Mutating a minibinder against a DUF551 domain-containing protein

The starting design is an 84-residue helical minibinder that lies against loops and strands of a DUF551 domain-containing protein. All structures and effects on binding described here come from computer prediction, not from laboratory measurement.

Target sequence: MNMKQTAQEKAKELCEVWGMEDNHGYSVKDTFQVGFVQGANWQAEQSPWIKAKDRLPFVDEDDISEQSEPVLVIASAKGHYEPEILVYNKHYHVWDTADADDYCCDVSDNDLWMYIPKFN

Starting binder: STPREQMLRLHARIKAADEEAMAKNEPKDLKRFIILVENAISYTENTLKIESVSSDESLRKLLEKIVIIFKKARRHARRALAAN

Here is the predicted structure of the unmutated complex.
């Protein structure tokens, strides 16, 4: 099972690589600015895609449909990488459409998904 | 009982029947479930035609969701039947 590196794990790694366990005489302001910029750059380089084997979309237990909000999905079985807007149906363990059309496909470990970004 | 409670009870019955038919995975059991869920779809769609139901936004939205759940159950039962 392959888990995505967390921000805290990355921060510890960078501290060890650069020997930054102590302040080394830098001001508190400089140390904060360097850390903030490095953290932001690391985050910008991370893929937002989540492997289905690592985590599945949240399903509200109070929702009788037993399915998630719509998410972006790249199903590995299709042999191409165009994202689709699908829901995770927990009851059948499938990627499904939000309505009852004829499409669904079984969830595979290497499927990728992400939450749809919200706009104001 | 209220219409909301009645429809939730129907949903629970169909969910239990779905689980049993899919676990047995025999053509006759799947065909019987498909008939059962088709009747439930028709009943629910007819219930949505009643003005006191369709004008109650909360109840109408619940029933629209239940219809989708039942149609998906029918689709999965049909897929299982075809794979036999």
């Amino acid at each position: 099972m392959n888990m995505k590196q967390t921000a805290q794990e990355k921060a510890k790694e960078l501290c060890e690589v650069w020997g930054m366990e102590d302040n080394h005489g830098y001001s508190v302001k400089d140390t904060f600015q360097v850390g903030f910029v490095q953290g932001a750059n690391w985050q910008a380089e991370q893929s937002p895609w989540i492997k289905a084997k690592d985590r599945l979309p949240f399903v509200d237990e109070d929702d009788i449909s037993e399915q998630s909000e719509p998410v972006l999905v790249i199903a590995s079985a299709k042999g191409h990488y165009e994202p689709e807007i699908l829901v995770y149906n927990k009851h059948y363990h499938v990627w499904d459409t939000a309505d009852a059309d004829d499409y669904c496909c079984d969830v595979s470990d290497n499927d990728l998904w992400m939450y749809i970004p919200k706009f104001n | 009982s209220t219409p909301r409670e009645q429809m939730l009870r129907l949903h629970a019955r169909i969910k239990a029947a779905d689980e049993e038919a899919m676990a047995k995975n025999e053509p006759k059991d799947l065909k019987r479930f498909i008939i059962l869920v088709e009747n439930a779809i028709s009943y629910t769609e007819n219930t949505l035609k009643i003005e006191s139901v369709s004008s109650d936004e909360s109840l109408r939205k619940l029933l629209e969701k239940i219809v989708i759940i039942f149609k998906k159950a029918r689709r999965h039962a049909r897929r299982a039947l075809a794979a036999n």

The binder uses helices 1 and 4. On helix 1, H11 touches the target's I64, K15 forms a salt bridge with its E66, and D18 hydrogen-bonds to its H91 and Y92. On helix 4, K65 and I69 rest against the target's I64 and S65, H76 meets its Y92 and V94, and K72 and R75 both pair with its D96. Each round mutates the template, meaning the best design so far, and is compared with it.

Round 1. Q: If we swap in I66->T, is the binder predicted to hold the target any differently? A: Yes, its predicted hold weakens, so the template stays. Position 66, on helix 4, only grazes the target's I64 with either side chain. The contacts therefore do not explain the loss, though a smaller, more polar residue may support the helix less well.

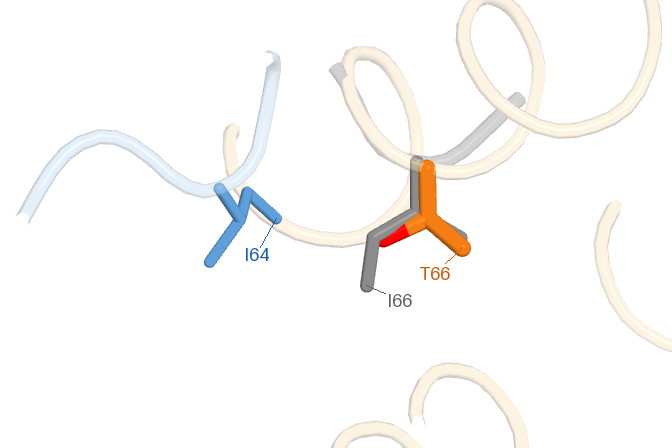
I66->T beside the target's I64, with the old side chain in gray, the new one in orange and target residues in blue. In every panel, a dashed line is a polar contact in that particular model; the discussion ignores those that don't recur across predictions.

Round 2. Q: Would D18->E be expected to mature affinity? A: Yes, predicted affinity rises, and this variant becomes the template. Glutamate keeps the hydrogen bonds from helix 1 to the target's H91 and Y92 and also leans against Y92, while the backbone of the binder's A73 gains a hydrogen bond to that tyrosine. The extra methylene may let the same acidic group settle more snugly against this loop.

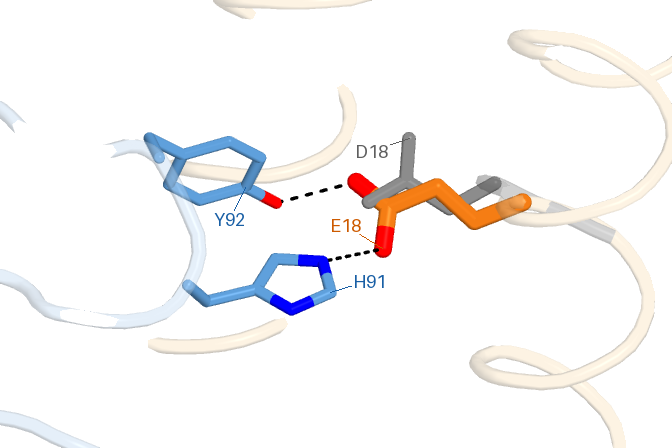
D18->E with the target's H91 and Y92.

Round 3. Q: Does K72->Y reduce the binder's predicted affinity? A: Yes, sharply, and the mutation is dropped. In the template, K72 reaches from helix 4 to form a salt bridge with the target's D96 and hydrogen bonds to Q67 and the backbone of T97. The tyrosine variant cannot be placed reliably on the target. A bulky, uncharged ring is probably a poor substitute for a flexible, positive side chain in this acidic spot.

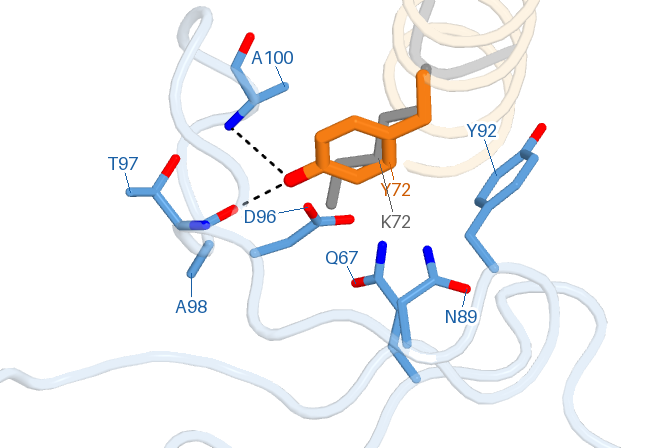
K72->Y among the target's Q67, N89, Y92, D96, T97, A98 and A100.

Round 4. Q: What impact does H76->Y have on computed binding strength? A: Computed strength decreases, leaving the template unchanged. Tyrosine keeps histidine's contacts from helix 4 to the target's Y92 and V94 and adds C104, but the binder's neighbouring R75 loses touch with the target's D102. The larger ring may crowd this patch, so reaching more of the target need not help.

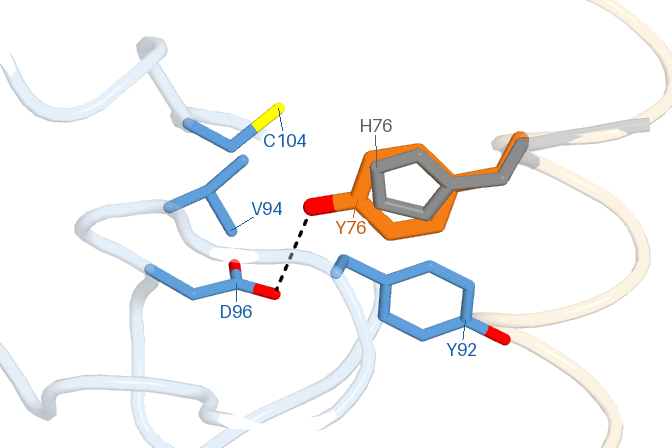
H76->Y with the target's Y92, V94, D96 and C104.

Round 5. Q: What does K15->N + E18->V + A73->T do to modelled binding? A: It severely impairs modelled binding, and none of these mutations is kept. The variant has no dependable bound position. Asparagine lacks the charge that K15 offers the target's E66, and valine cannot make E18's side-chain hydrogen bonds to H91 and Y92. Threonine adds bulk where the binder's backbone meets Y92. Any of these could matter, and their effects cannot be separated.

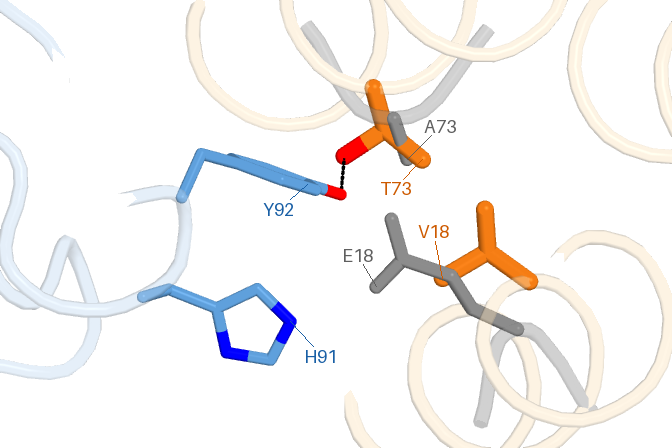
E18->V and A73->T near the target's H91 and Y92.

Round 6. Q: Should the K72->T variant be expected to bind worse than the template? A: Yes, far worse by prediction, so lysine stays. Again the binder finds no convincing placement. Threonine is short and neutral, unable to replace the salt bridge to the target's D96. Since a small residue and a large one both fare badly here, the likely requirement is lysine's positive charge and reach.

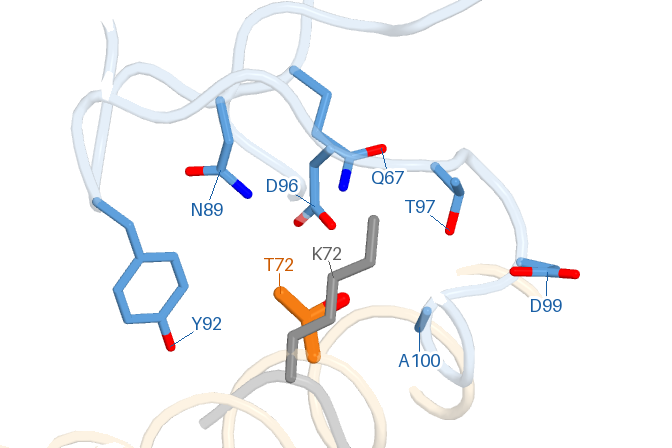
K72->T among the target's Q67, N89, Y92, D96, T97, D99 and A100.

Round 7. Q: With M7->Q + K15->H + H76->N swapped in, does the predicted hold on the target change? A: Yes, the binder is predicted to hold on better, and this set forms the new template. Position 7, on helix 1, makes no lasting target contact before or after. H15 gives up the salt bridge to the target's E66 and rests against H91, while the smaller N76 keeps Y92 but leaves V94.

Nearby, the binder's K71 shifts from the target's A100 to D101, and K72 gains contact with D101 and a hydrogen bond to the backbone of A98. R75 loses its contact with D102 and its hydrogen bond to the backbone of D101. Helix 4 may sit better this way, but no single mutation can take the credit.

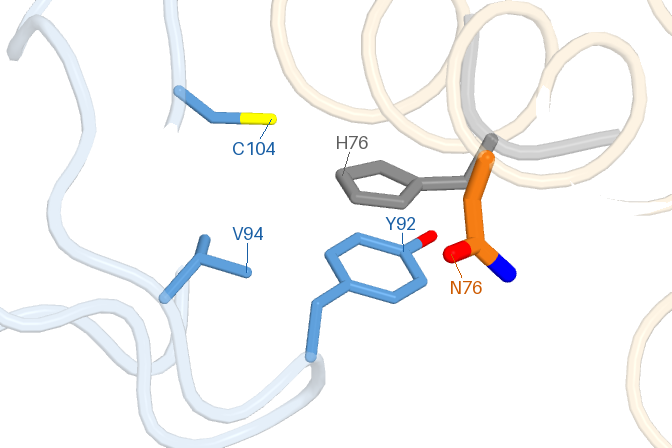
H76->N with the target's Y92, V94 and C104.

Round 8. Q: On this template, would I66->T count as affinity-maturing in the prediction? A: No, it erodes predicted affinity and is discarded. Both side chains again just brush the target's I64, but this time the binder's H11 also loses contact with it. Isoleucine may help indirectly, by keeping helices 1 and 4 in position around that residue.

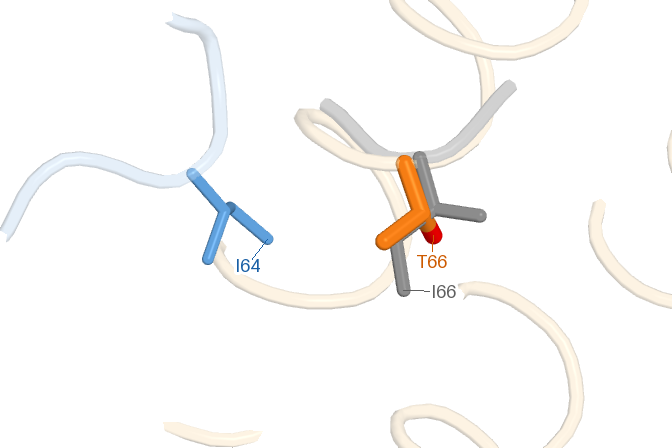
I66->T next to the target's I64.

Round 9. Q: Does R74->I lower the computed affinity? A: Yes, it lowers it, and the template stands. R74, on helix 4, forms a salt bridge with the target's D101, whereas isoleucine makes no consistent contact. The binder's I68, K71 and K72 also lose their respective links to the target's D99, D101 and A98. K71 returns to A100 and R75 regains its earlier contacts, apparently without compensating. The arginine's charge probably helps hold this acidic loop.

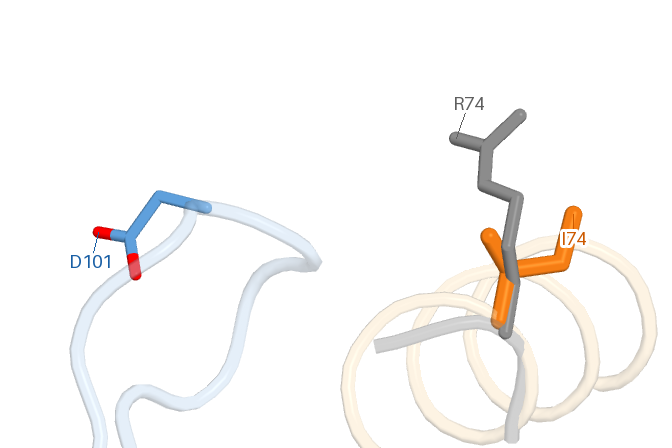
R74->I with the target's D101.

Round 10. Q: How does E18->R + I69->L + R74->M affect predicted binding strength? A: Predicted strength falls steeply, so the set is not carried forward. No trustworthy complex emerges. Arginine reverses the charge facing the target's H91 and Y92, leucine reshapes the side chain against I64 and S65, and methionine cannot form a salt bridge to D101. Round 9 makes the loss of R74 a plausible contributor, but the shares are unknown.

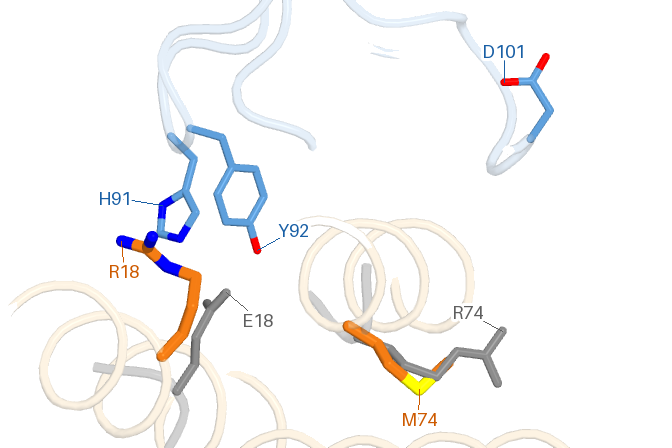
E18->R and R74->M with the target's H91, Y92 and D101.

Round 11. Q: What does I69->N do to binding in the model? A: It greatly impairs modelled binding, and isoleucine is retained. Asparagine replaces close packing between helix 4 and the target's I64 and S65 with a hydrogen bond to the backbone of I64. The binder's L62 and I66 move against I64, while K65, I68 and K71 lose contact with the target's S65, D99 and D101, respectively. The polar bond seems a poor trade for a well-fitted hydrophobic side chain.

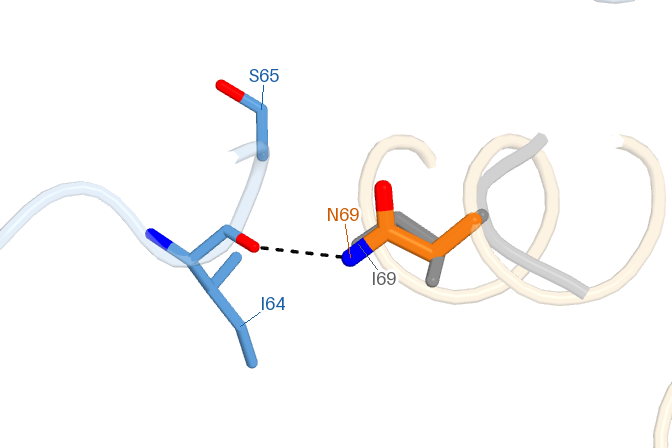
I69->N with the target's I64 and S65.

Round 12. Q: Is the E18->D variant predicted to bind worse than the template? A: No, it is predicted to bind better, and it becomes the template. Aspartate keeps the hydrogen bonds to the target's H91 and Y92 but no longer leans on Y92. The binder's H15 gains a hydrogen bond to the target's E66, while the links from A73 to Y92 and from K65 to S65 disappear. This reverses round 2, yet both steps are predicted gains. The preferred length may depend on the surroundings, which now include H15 and N76.

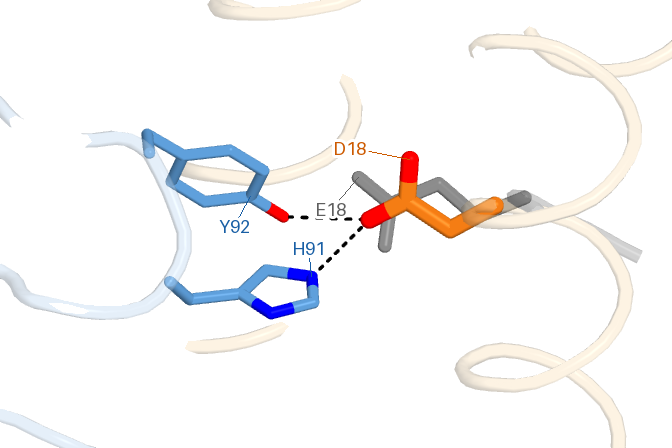
E18->D with the target's H91 and Y92.

Round 13. Q: If we swap in R75->V, does the modelled grip on the target differ? A: Yes, the modelled grip is much weaker, so the template stays. R75 forms a salt bridge with the target's D96, hydrogen-bonds to the backbone of Y103, and lies along D101 and C104. Valine merely touches D101 and Y103. The binder's K65 gains a salt bridge to the target's D63, but H11 and I68 lose their contacts. A short hydrocarbon apparently cannot anchor helix 4 among these acidic groups.

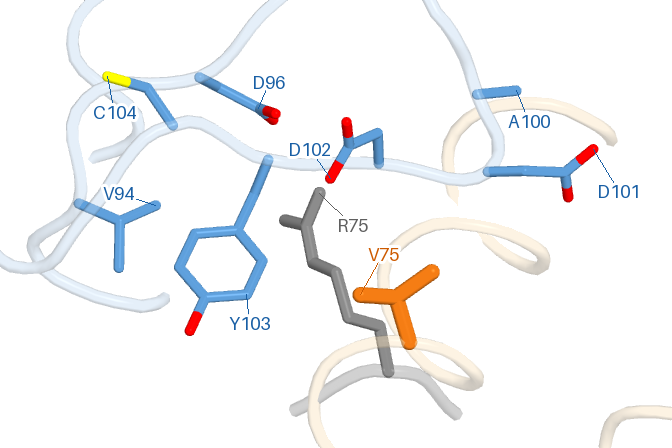
R75->V among the target's V94, D96, A100, D101, D102, Y103 and C104.

Round 14. Q: Would H11->I + K72->Y + R79->F be expected to mature affinity? A: No, predicted affinity drops heavily, and the set is dropped. How this variant would sit is uncertain. It alters the residue touching the target's I64 and removes the positive charges that pair with D96 and, in R79's case, D106. K72->Y was very damaging alone in round 3 and could account for this result, so little is learned about the other mutations.

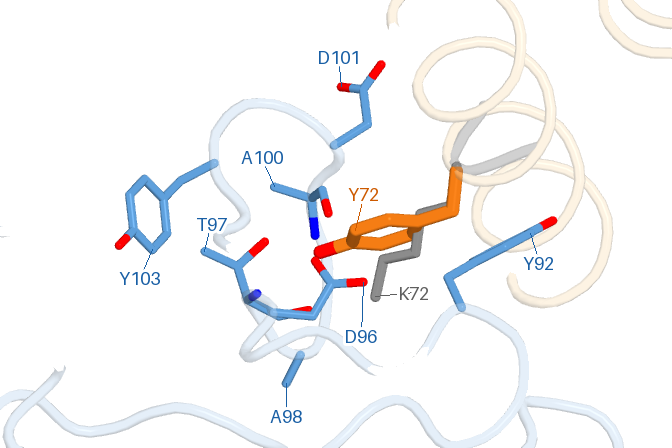
K72->Y, with the variant overlaid on the template's pose, among the target's Y92, D96, T97, A98, A100, D101 and Y103.

Round 15. Q: Does R75->H reduce predicted affinity for the target? A: Yes, by a large margin, so arginine remains. Histidine touches only the target's D102, giving up the salt bridge to D96 and the hydrogen bond to Y103's backbone. The binder's K72 also loses its hydrogen bond to Q67, though it gains one to the backbone of D99. Like valine, histidine is shorter than arginine, and it is mostly uncharged, which suggests that polarity alone is not enough.

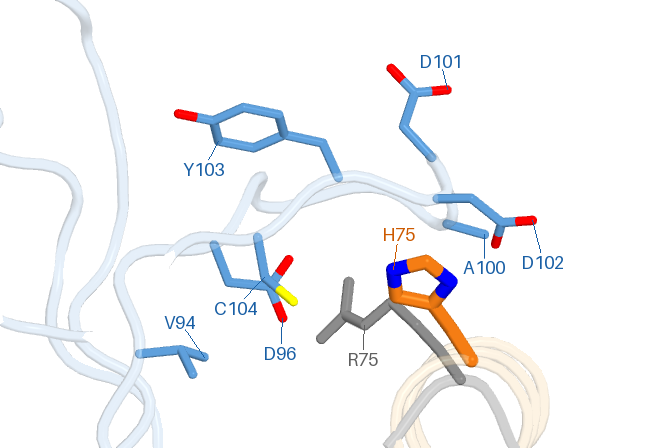
R75->H among the target's V94, D96, A100, D101, D102, Y103 and C104.

Round 16. Q: What is the impact of H15->K on computed binding strength? A: Computed strength is about the same, and the template keeps histidine. Both residues touch the target's H91, and lysine turns the hydrogen bond with E66 into a salt bridge. Either polar link seems adequate at this position.

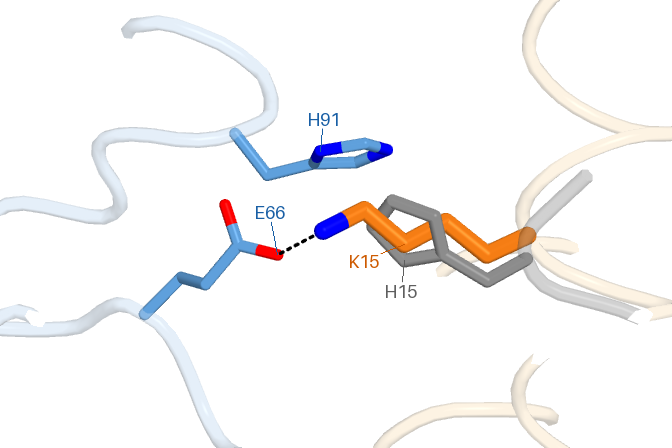
H15->K with the target's E66 and H91.

The best design is the template from round 12, which differs from the start by M7->Q + K15->H + H76->N. It is predicted to bind far better than the starting design, with a confidently modelled interface.

Final binder: STPREQQLRLHARIHAADEEAMAKNEPKDLKRFIILVENAISYTENTLKIESVSSDESLRKLLEKIVIIFKKARRNARRALAAN

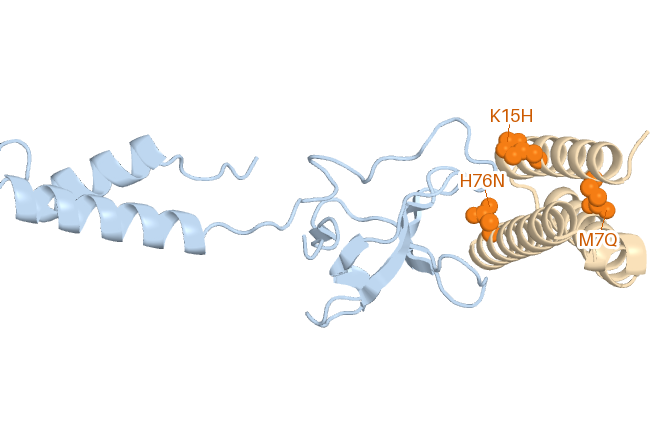
The whole final complex, with the target in pale blue, the binder in pale orange and the side chains that differ from the start as orange spheres.

Against this target, the predictions favor long, positive side chains on helix 4 facing the acidic stretch from D96 to D106. The binder's K72 and R75 matter greatly and both pair with D96. R74 helps at D101, and R79 pairs with D106, although it was never mutated alone. Near the target's I64, they favor hydrophobic isoleucine at binder positions 69 and 66. On helix 1, they favor an acid at 18 for the target's H91 and Y92, aspartate in the final setting, and either histidine or lysine at 15 for E66. Asparagine at 76 belongs to the best design, though its own contribution is unproven. The changes to avoid are neutral replacements at 72, 74 and 75, polar ones at 66 and 69, and a bulky tyrosine at 76.